Client: This site on a guanylate cyclase domain-containing protein from Mycobacteriaceae mixes small nonpolar patches with acidic and basic side chains. How does a binder cover the patches without stranding charges away from water?

The target is: MGSAIIDFVCGATSAAVDERLVKTVLFTDIVGSTELLSARGDAHWRRQLDAHDKAVDWLIEKYGGRRAKHTGDGIFALFDGPTKAARCALELVPALATRGIRIRAGVHTGECERRGEEWSGVAVHTGARIGAFAGTGEVLASRTVRDLSAGSGLAFDSLGPQRLKGLPEEVDVYRVTTPGGRTP

The starting 94-residue minibinder is: DYVFDLRSNDPEERKRRARRFLEFIEEELKEFKEKGEKANLMEIRHYLWLLEFNLGRVESPELRKKFVEVARDMIEAFRPYLSGEFEEMLRRMQ

This is the structural model for those sequences.
Amino acid sequence: MGSAIIDFVCGATSAAVDERLVKTVLFTDIVGSTELLSARGDAHWRRQLDAHDKAVDWLIEKYGGRRAKHTGDGIFALFDGPTKAARCALELVPALATRGIRIRAGVHTGECERRGEEWSGVAVHTGARIGAFAGTGEVLASRTVRDLSAGSGLAFDSLGPQRLKGLPEEVDVYRVTTPGGRTP
Amino acid sequence: DYVFDLRSNDPEERKRRARRFLEFIEEELKEFKEKGEKANLMEIRHYLWLLEFNLGRVESPELRKKFVEVARDMIEAFRPYLSGEFEEMLRRMQ
């Protein structure tokens, strides 16, 4: 609310200056989407994408996030904190699986760059790489997400340090679950 | 060290970082083309967004043209799998 008023008043000057903000990024991807499009008819695939988009938009809204990019079968979303982002991802996996849509997800908290409506920076890239590293139905998170979600009721299983392309340092990666829950 | 960070107060260093970034993306694009249908669309979309975002920090007309060419090549190679938003992105970059 206040952000929208500030943007209106500050207009082009605010949009021209890079902002640096701590955010939690969520990336998801439909596993095997290129192969599915090639093997199935366009009409069937489009109906599945519509169902995917509706579920995604509803759950991102439910957990207080915002979709950062308008994309087809992938999601880039932003949250103010890691617990809601991780819970959003953990709910998305089974919700989409019931419709035959298998996804993977990556979650990271760090300093992002904002220029107008565009988001980038090291934290965004880190989140994308963690998501790309995830297996089918997995929700993976960085150490910052684990540390900032302490006491949340989420479980984090270490996968050890990972060398991720384009990052100068290894990233500690964790599989996220709920107690008593299992990843597929 | 950070291949995606083009920021510098020195114009020649910005050019050097932009070239290094382009070389990285071009190698990734080569790998994506080899993989074909198995290429990671999350990475492809992310690199396209990075190309657009970083173009704002590139002053050299030659390098700006190269950013557009690499983005176009990536979009053309994977057009059936990408949303129409990337065609609009390419128009914005030109």

Consultant: That balance has to be weighed position by position. All structures and binding effects here are predicted by computation, not measured. Each design changes the parent sequence, meaning the best binder so far.

Client: What about E52A+F53M, in the binder's second helix? Glu52 sits near the target's like-charged Glu118, while Phe53 rests against target Arg115, Glu118 and Ser120.

Consultant: The predicted effect is negative. Ala52 meets target Val9, Met53 meets target Phe8 and Ser120, and binder Arg57 loses its salt bridges. Losing the ring may outweigh any relief of repulsion, but the changes are not separated.

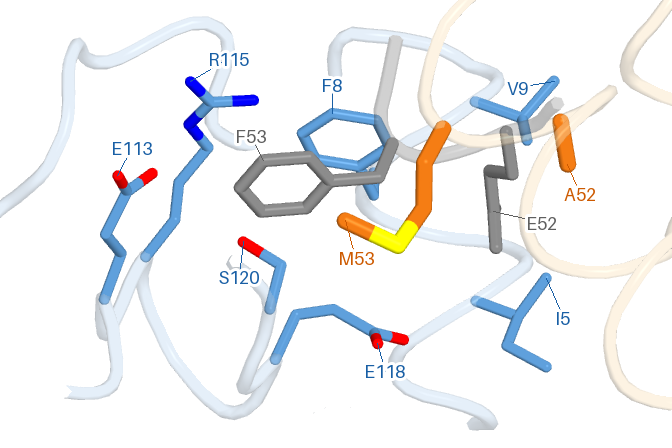
E52A+F53M near target Phe8, Val9, Arg115, Glu118 and Ser120, with old side chains gray, new ones orange and target residues blue. Throughout, dashed lines are the polar contacts of just the one model drawn; the description keeps to bonds found in a majority of the models.

Client: In the same helix, Glu43 forms a salt bridge with target Arg129. What does E43I do?

Consultant: It has a large positive predicted effect and enters the parent sequence. Ile43 nestles against target Ala128, Arg129 and Ala132. The alanines and arginine's hydrocarbon stem probably form a surface better suited to a nonpolar side chain than a carboxylate.

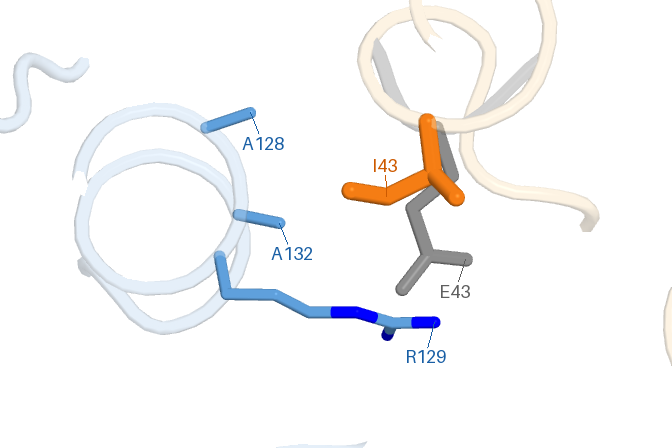
E43I beside target Ala128, Arg129 and Ala132.

Client: And I43Y, putting a ring where isoleucine covers that patch?

Consultant: Strongly negative, by prediction. Tyr43 still touches target Arg129 and Ala132 but not Ala128. Its long, flat side chain likely fits less snugly than compact isoleucine.

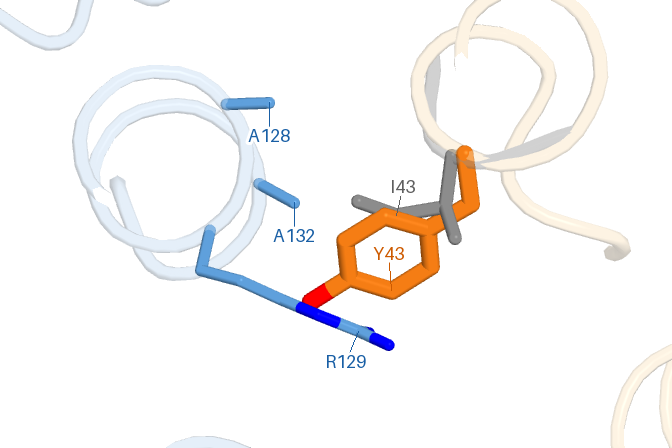
I43Y with target Ala128, Arg129 and Ala132.

Client: Binder Phe53 lies against target Arg115, Glu118, Trp119 and Ser120. How does F53Q fare?

Consultant: This design's predicted effect is negative. Gln53 hydrogen-bonds to target Glu118 and the Trp119 backbone, while binder Arg57 loses its bridge to target Glu113. Hydrogen bonds compete with water, so they may not repay the lost ring packing.

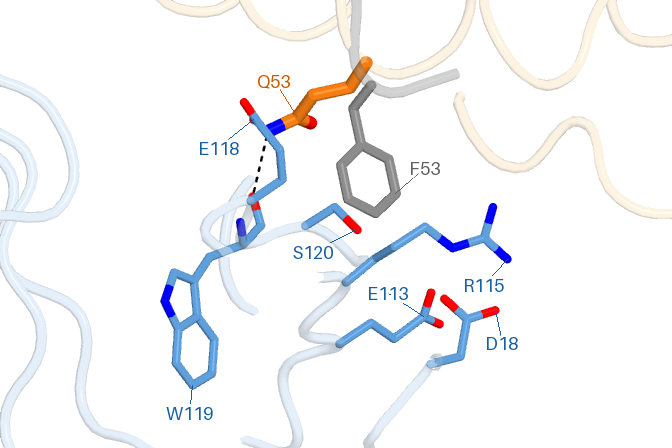
F53Q among target Arg115, Glu118, Trp119 and Ser120.

Client: In the first helix, Glu28 pairs with target Arg129 and Lys165. What happens with E28K?

Consultant: A large negative effect is predicted. No reliable bound arrangement emerges, so the new contacts are unknown. Placing lysine beside these basic residues presumably turns attraction into repulsion.

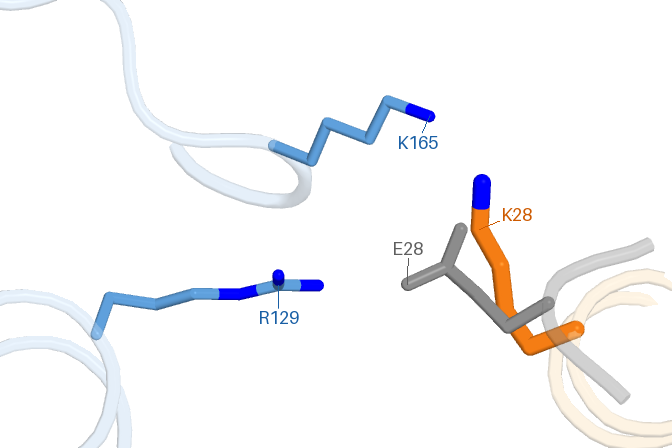
The E28K site with target Arg129 and Lys165.

Client: What about Y2I+F24H? Tyr2, in the opening loop, hydrogen-bonds to the target backbone at Gly121 and Val122. Phe24, in the first helix, leans on target Lys165 and Gly166.

Consultant: Together they have a negative predicted effect. Ile2 touches target Pro168 instead, and His24 only grazes target Gly166. Either the missing hydroxyl or the reduced packing could be responsible.

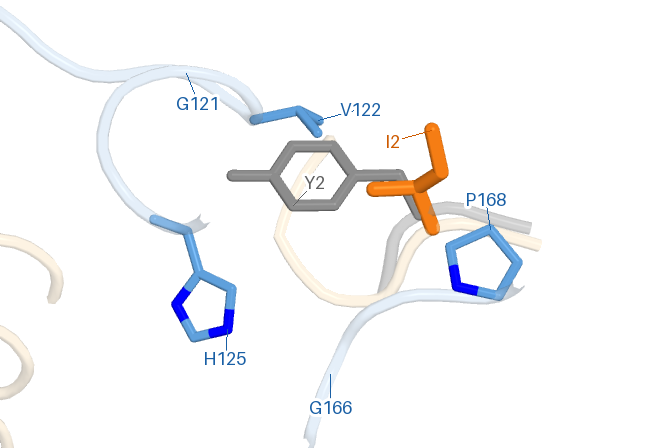
Y2I near target Gly121, Val122 and Pro168.

Client: F24M+R45W replaces that same phenylalanine along with second-helix Arg45, which bridges to target Asp29 and Asp73 and hydrogen-bonds to Thr71. What follows?

Consultant: The prediction is negative. Met24 keeps phenylalanine's partners, and Trp45 covers target Asp29, Thr71, Asp73 and Gly74, bonding to the Thr71 backbone. Covering acids without a countercharge may be costly, though methionine could contribute too.

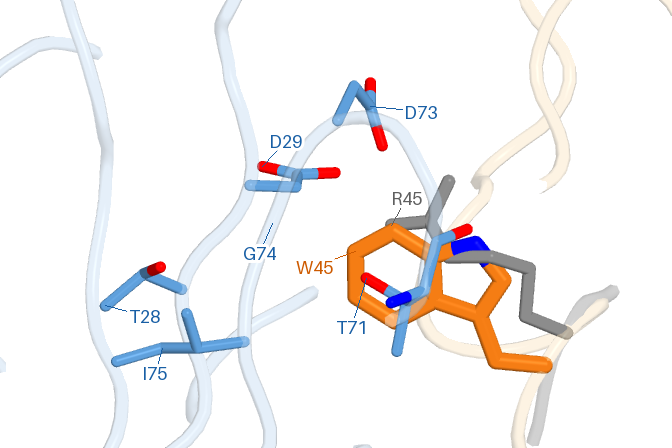
R45W beside target Asp29, Thr71, Asp73 and Gly74.

Client: How about E28W, where the binder's glutamate pairs with target Arg129 and Lys165?

Consultant: The predicted effect is heavily negative, and the binder cannot be placed with confidence. Since neutral tryptophan and basic lysine both fare poorly, the acid itself probably matters.

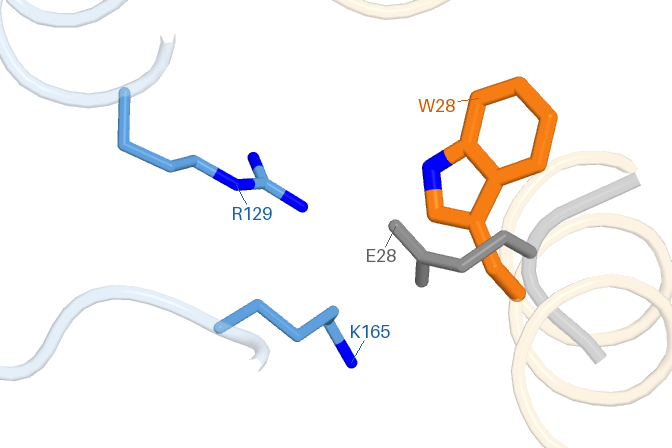
The E28W site with target Arg129 and Lys165.

Client: Consider R7P+N54Y. Loop residue Arg7 sits near target Arg20, and second-helix Asn54 has no lasting target contact.

Consultant: The predicted effect is positive, and both changes join the parent sequence. Pro7 only brushes target Arg20. Tyr54 lies against target Glu113 and Ser120, hydrogen-bonding to Glu113 and the Gly121 backbone. Less repulsion, the added contacts or both may explain the gain.

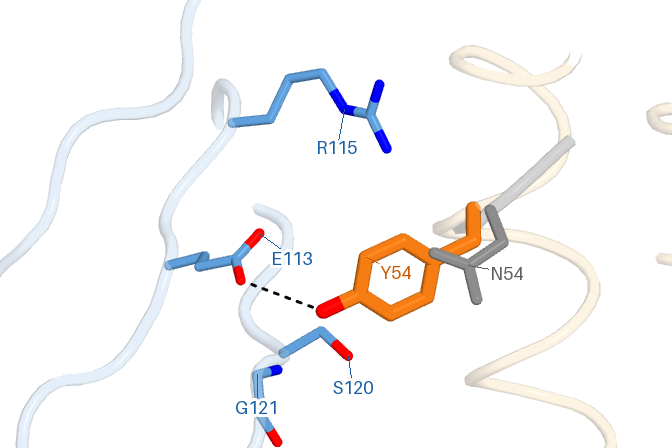
N54Y with target Glu113, Ser120 and Gly121.

Client: What of M42Y+Y54W? It replaces that tyrosine and second-helix Met42, which sits among target Phe27, Thr28, Asp29, Gly131 and Ala132.

Consultant: This pair has a large negative predicted effect and yields no dependable model of the complex. A rigid ring may crowd the space that flexible methionine fills, or tryptophan may disrupt Tyr54's hydrogen bonds.

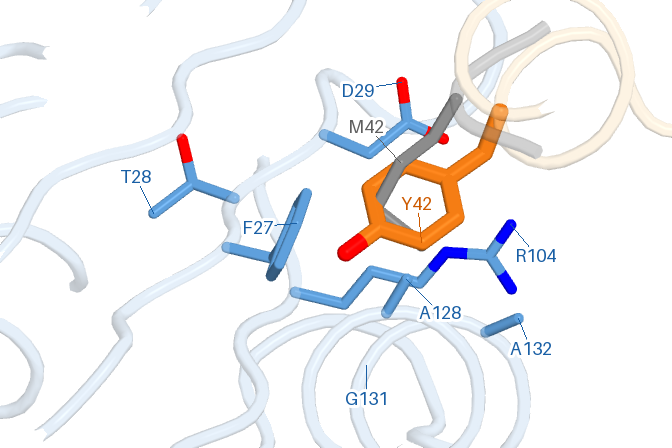
The M42Y site among target Phe27, Asp29, Gly131 and Ala132.

Client: Second-helix Tyr47 touches target His125 and hydrogen-bonds to target Arg129. What does Y47D give?

Consultant: A sharply negative predicted effect. Asp47 gains a salt bridge to Arg129 but leaves His125, and binder Glu28 loses its bridge to target Lys165. The new charge pair apparently cannot replace the ring and the surrounding contacts.

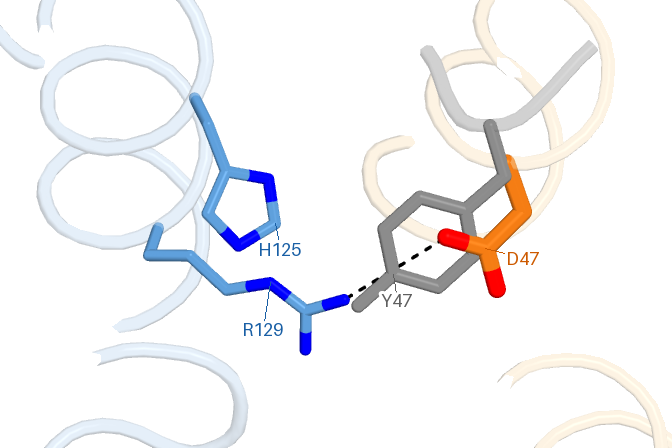
Y47D beside target His125 and Arg129.

Client: F53Y adds a hydroxyl to the ring lying across target Glu113, Arg115, Glu118, Trp119 and Ser120. Does that matter?

Consultant: Yes, the predicted effect is negative and large. Tyr53 hydrogen-bonds to Glu113, but the Trp119 contact and the backbone hydrogen bond to Arg115 disappear. Accommodating the hydroxyl may pull the ring out of position.

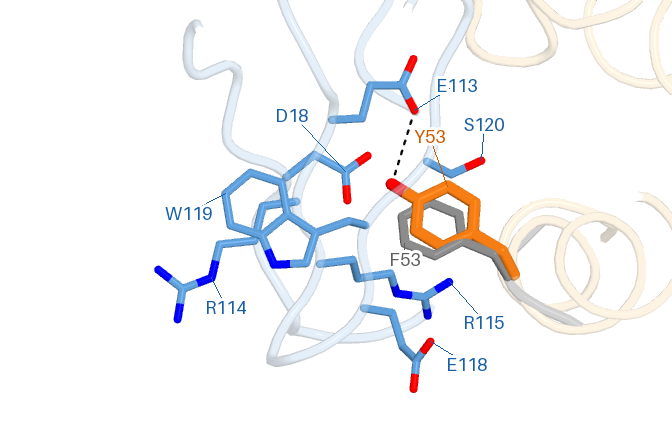
F53Y among target Glu113, Arg115, Glu118 and Trp119.

Client: And M42L+F53L, with Met42 tucked between target Phe27 and Ala132, and Phe53 on those same strand residues?

Consultant: It comes out strongly negative in prediction. Leu42 keeps most of methionine's neighbours, trading target Thr28 for Ala128, while Leu53 reaches only target Glu118 and Ser120. Nonpolar character alone seems insufficient, although neither change can be singled out.

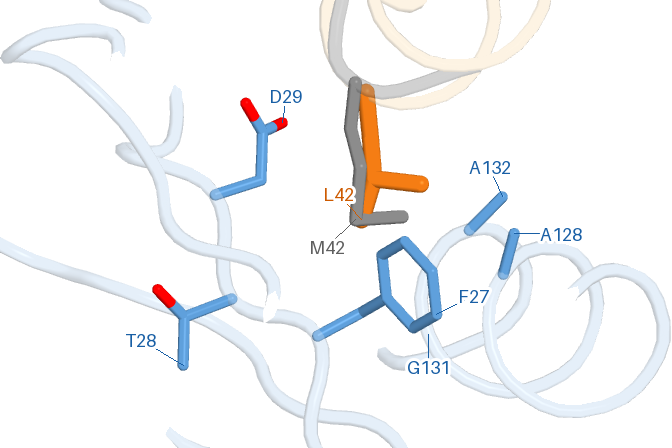
M42L with target Phe27, Thr28, Ala128 and Ala132.

Client: Binder Ile43 covers target Ala128, Arg129 and Ala132. What about I43S?

Consultant: Here the predicted effect is steeply negative. Ser43 hydrogen-bonds to Arg129 but gives up the packing, and binder Glu28 loses its bridge to that arginine. Serine is probably too small and polar for this patch.

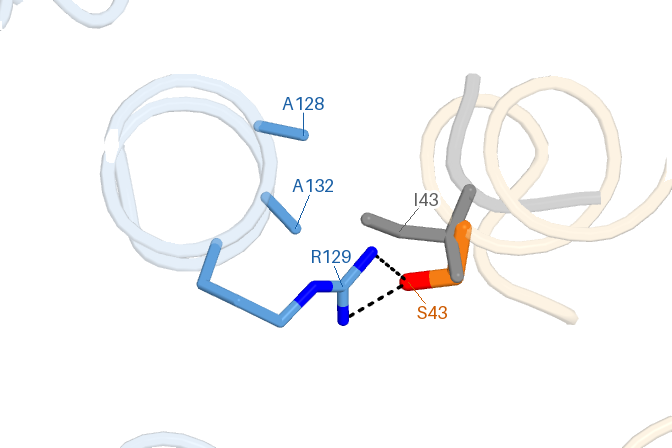
I43S beside target Ala128, Arg129 and Ala132.

Client: Ser83, in a binder loop, only skims target Thr71. How does S83V do?

Consultant: The predicted effect is about neutral, so the parent sequence stays. Val83 lightly touches target Leu49 and Gly72. Elsewhere, contacts appear near the target's N terminus while the binder's opening loop loses others, a shift that the local contacts do not explain.

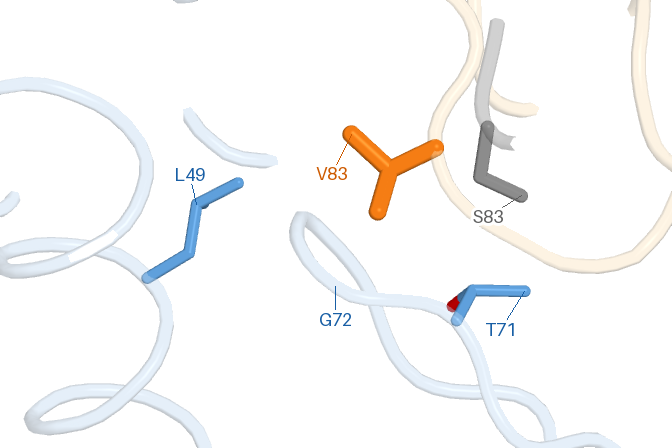
S83V near target Leu49, Thr71 and Gly72.

Client: I43E restores the starting glutamate where isoleucine meets target Ala128, Arg129 and Ala132. What happens in this background?

Consultant: The predictions show a large negative effect. Glu43 forms salt bridges with target Arg129 and Lys165, but the binder shifts and its opening loop loses contacts. This again suggests that fitted nonpolar packing outweighs charge pairing here.

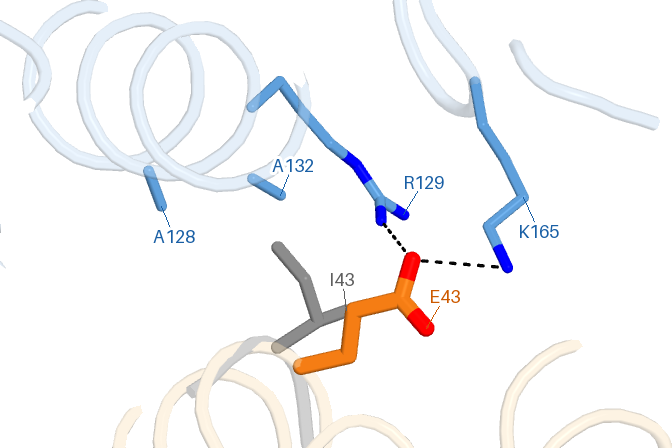
I43E with target Ala128, Arg129, Ala132 and Lys165.

Client: Binder loop residue Glu37 hydrogen-bonds through its backbone to target Thr34. What does E37N change?

Consultant: Its predicted effect is essentially neutral, and it is not kept. Asn37 rests against Thr34. The original contact used the backbone, so the side chain may matter little.

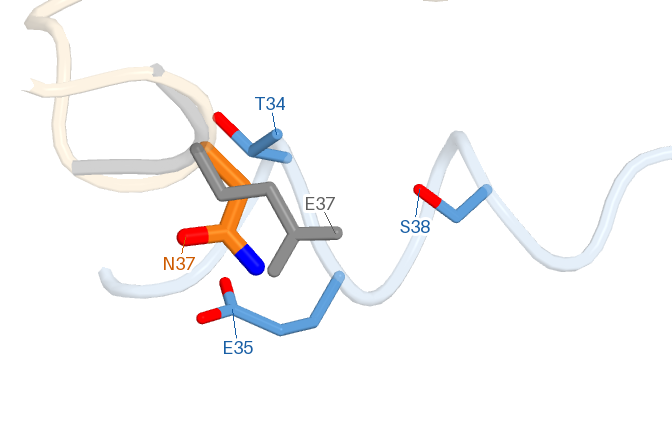
E37N near target Thr34, Glu35 and Ser38.

Client: Which design is best overall?

Consultant: The one carrying R7P+E43I+N54Y. Its predicted effect relative to the start is strongly positive, and its interface is modelled with confidence.

Its sequence is: DYVFDLPSNDPEERKRRARRFLEFIEEELKEFKEKGEKANLMIIRHYLWLLEFYLGRVESPELRKKFVEVARDMIEAFRPYLSGEFEEMLRRMQ

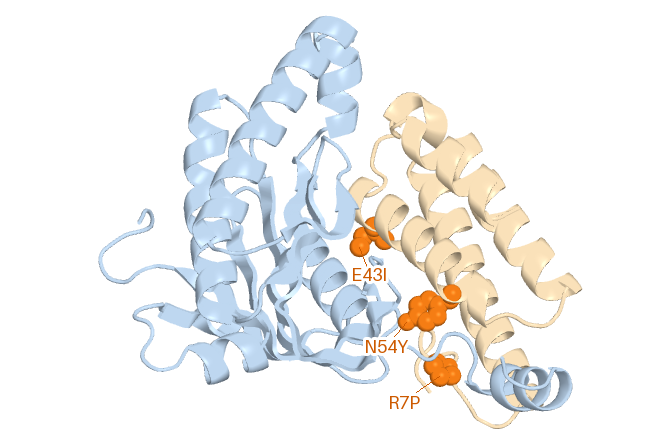
The whole final complex, with the target pale blue, the binder pale orange and the side chains of R7P+E43I+N54Y as orange spheres.

Client: So what does this target want from a binder?

Consultant: The predictions favor an interface carried by the binder's second helix. The clearest preferences are compact, nonpolar Ile43 against target Ala128, Arg129 and Ala132, Tyr47 against target His125, and Phe53's unsubstituted ring across the target strands. From the first helix, they favor acidic Glu28 facing target Arg129 and Lys165.

Paired changes give less direct support for the binder's flexible Met42, basic Arg45 near target Asp73, aromatic Tyr2 and Phe24, and hydrogen-bonding Tyr54 together with Pro7. Binder His46 and Trp49 also line the interface but are never varied.

The predictions disfavor bulky or polar replacements for Ile43, removing the acid at Glu28, and trading the packing of Tyr47 or Phe53 for a new salt bridge or hydrogen bond.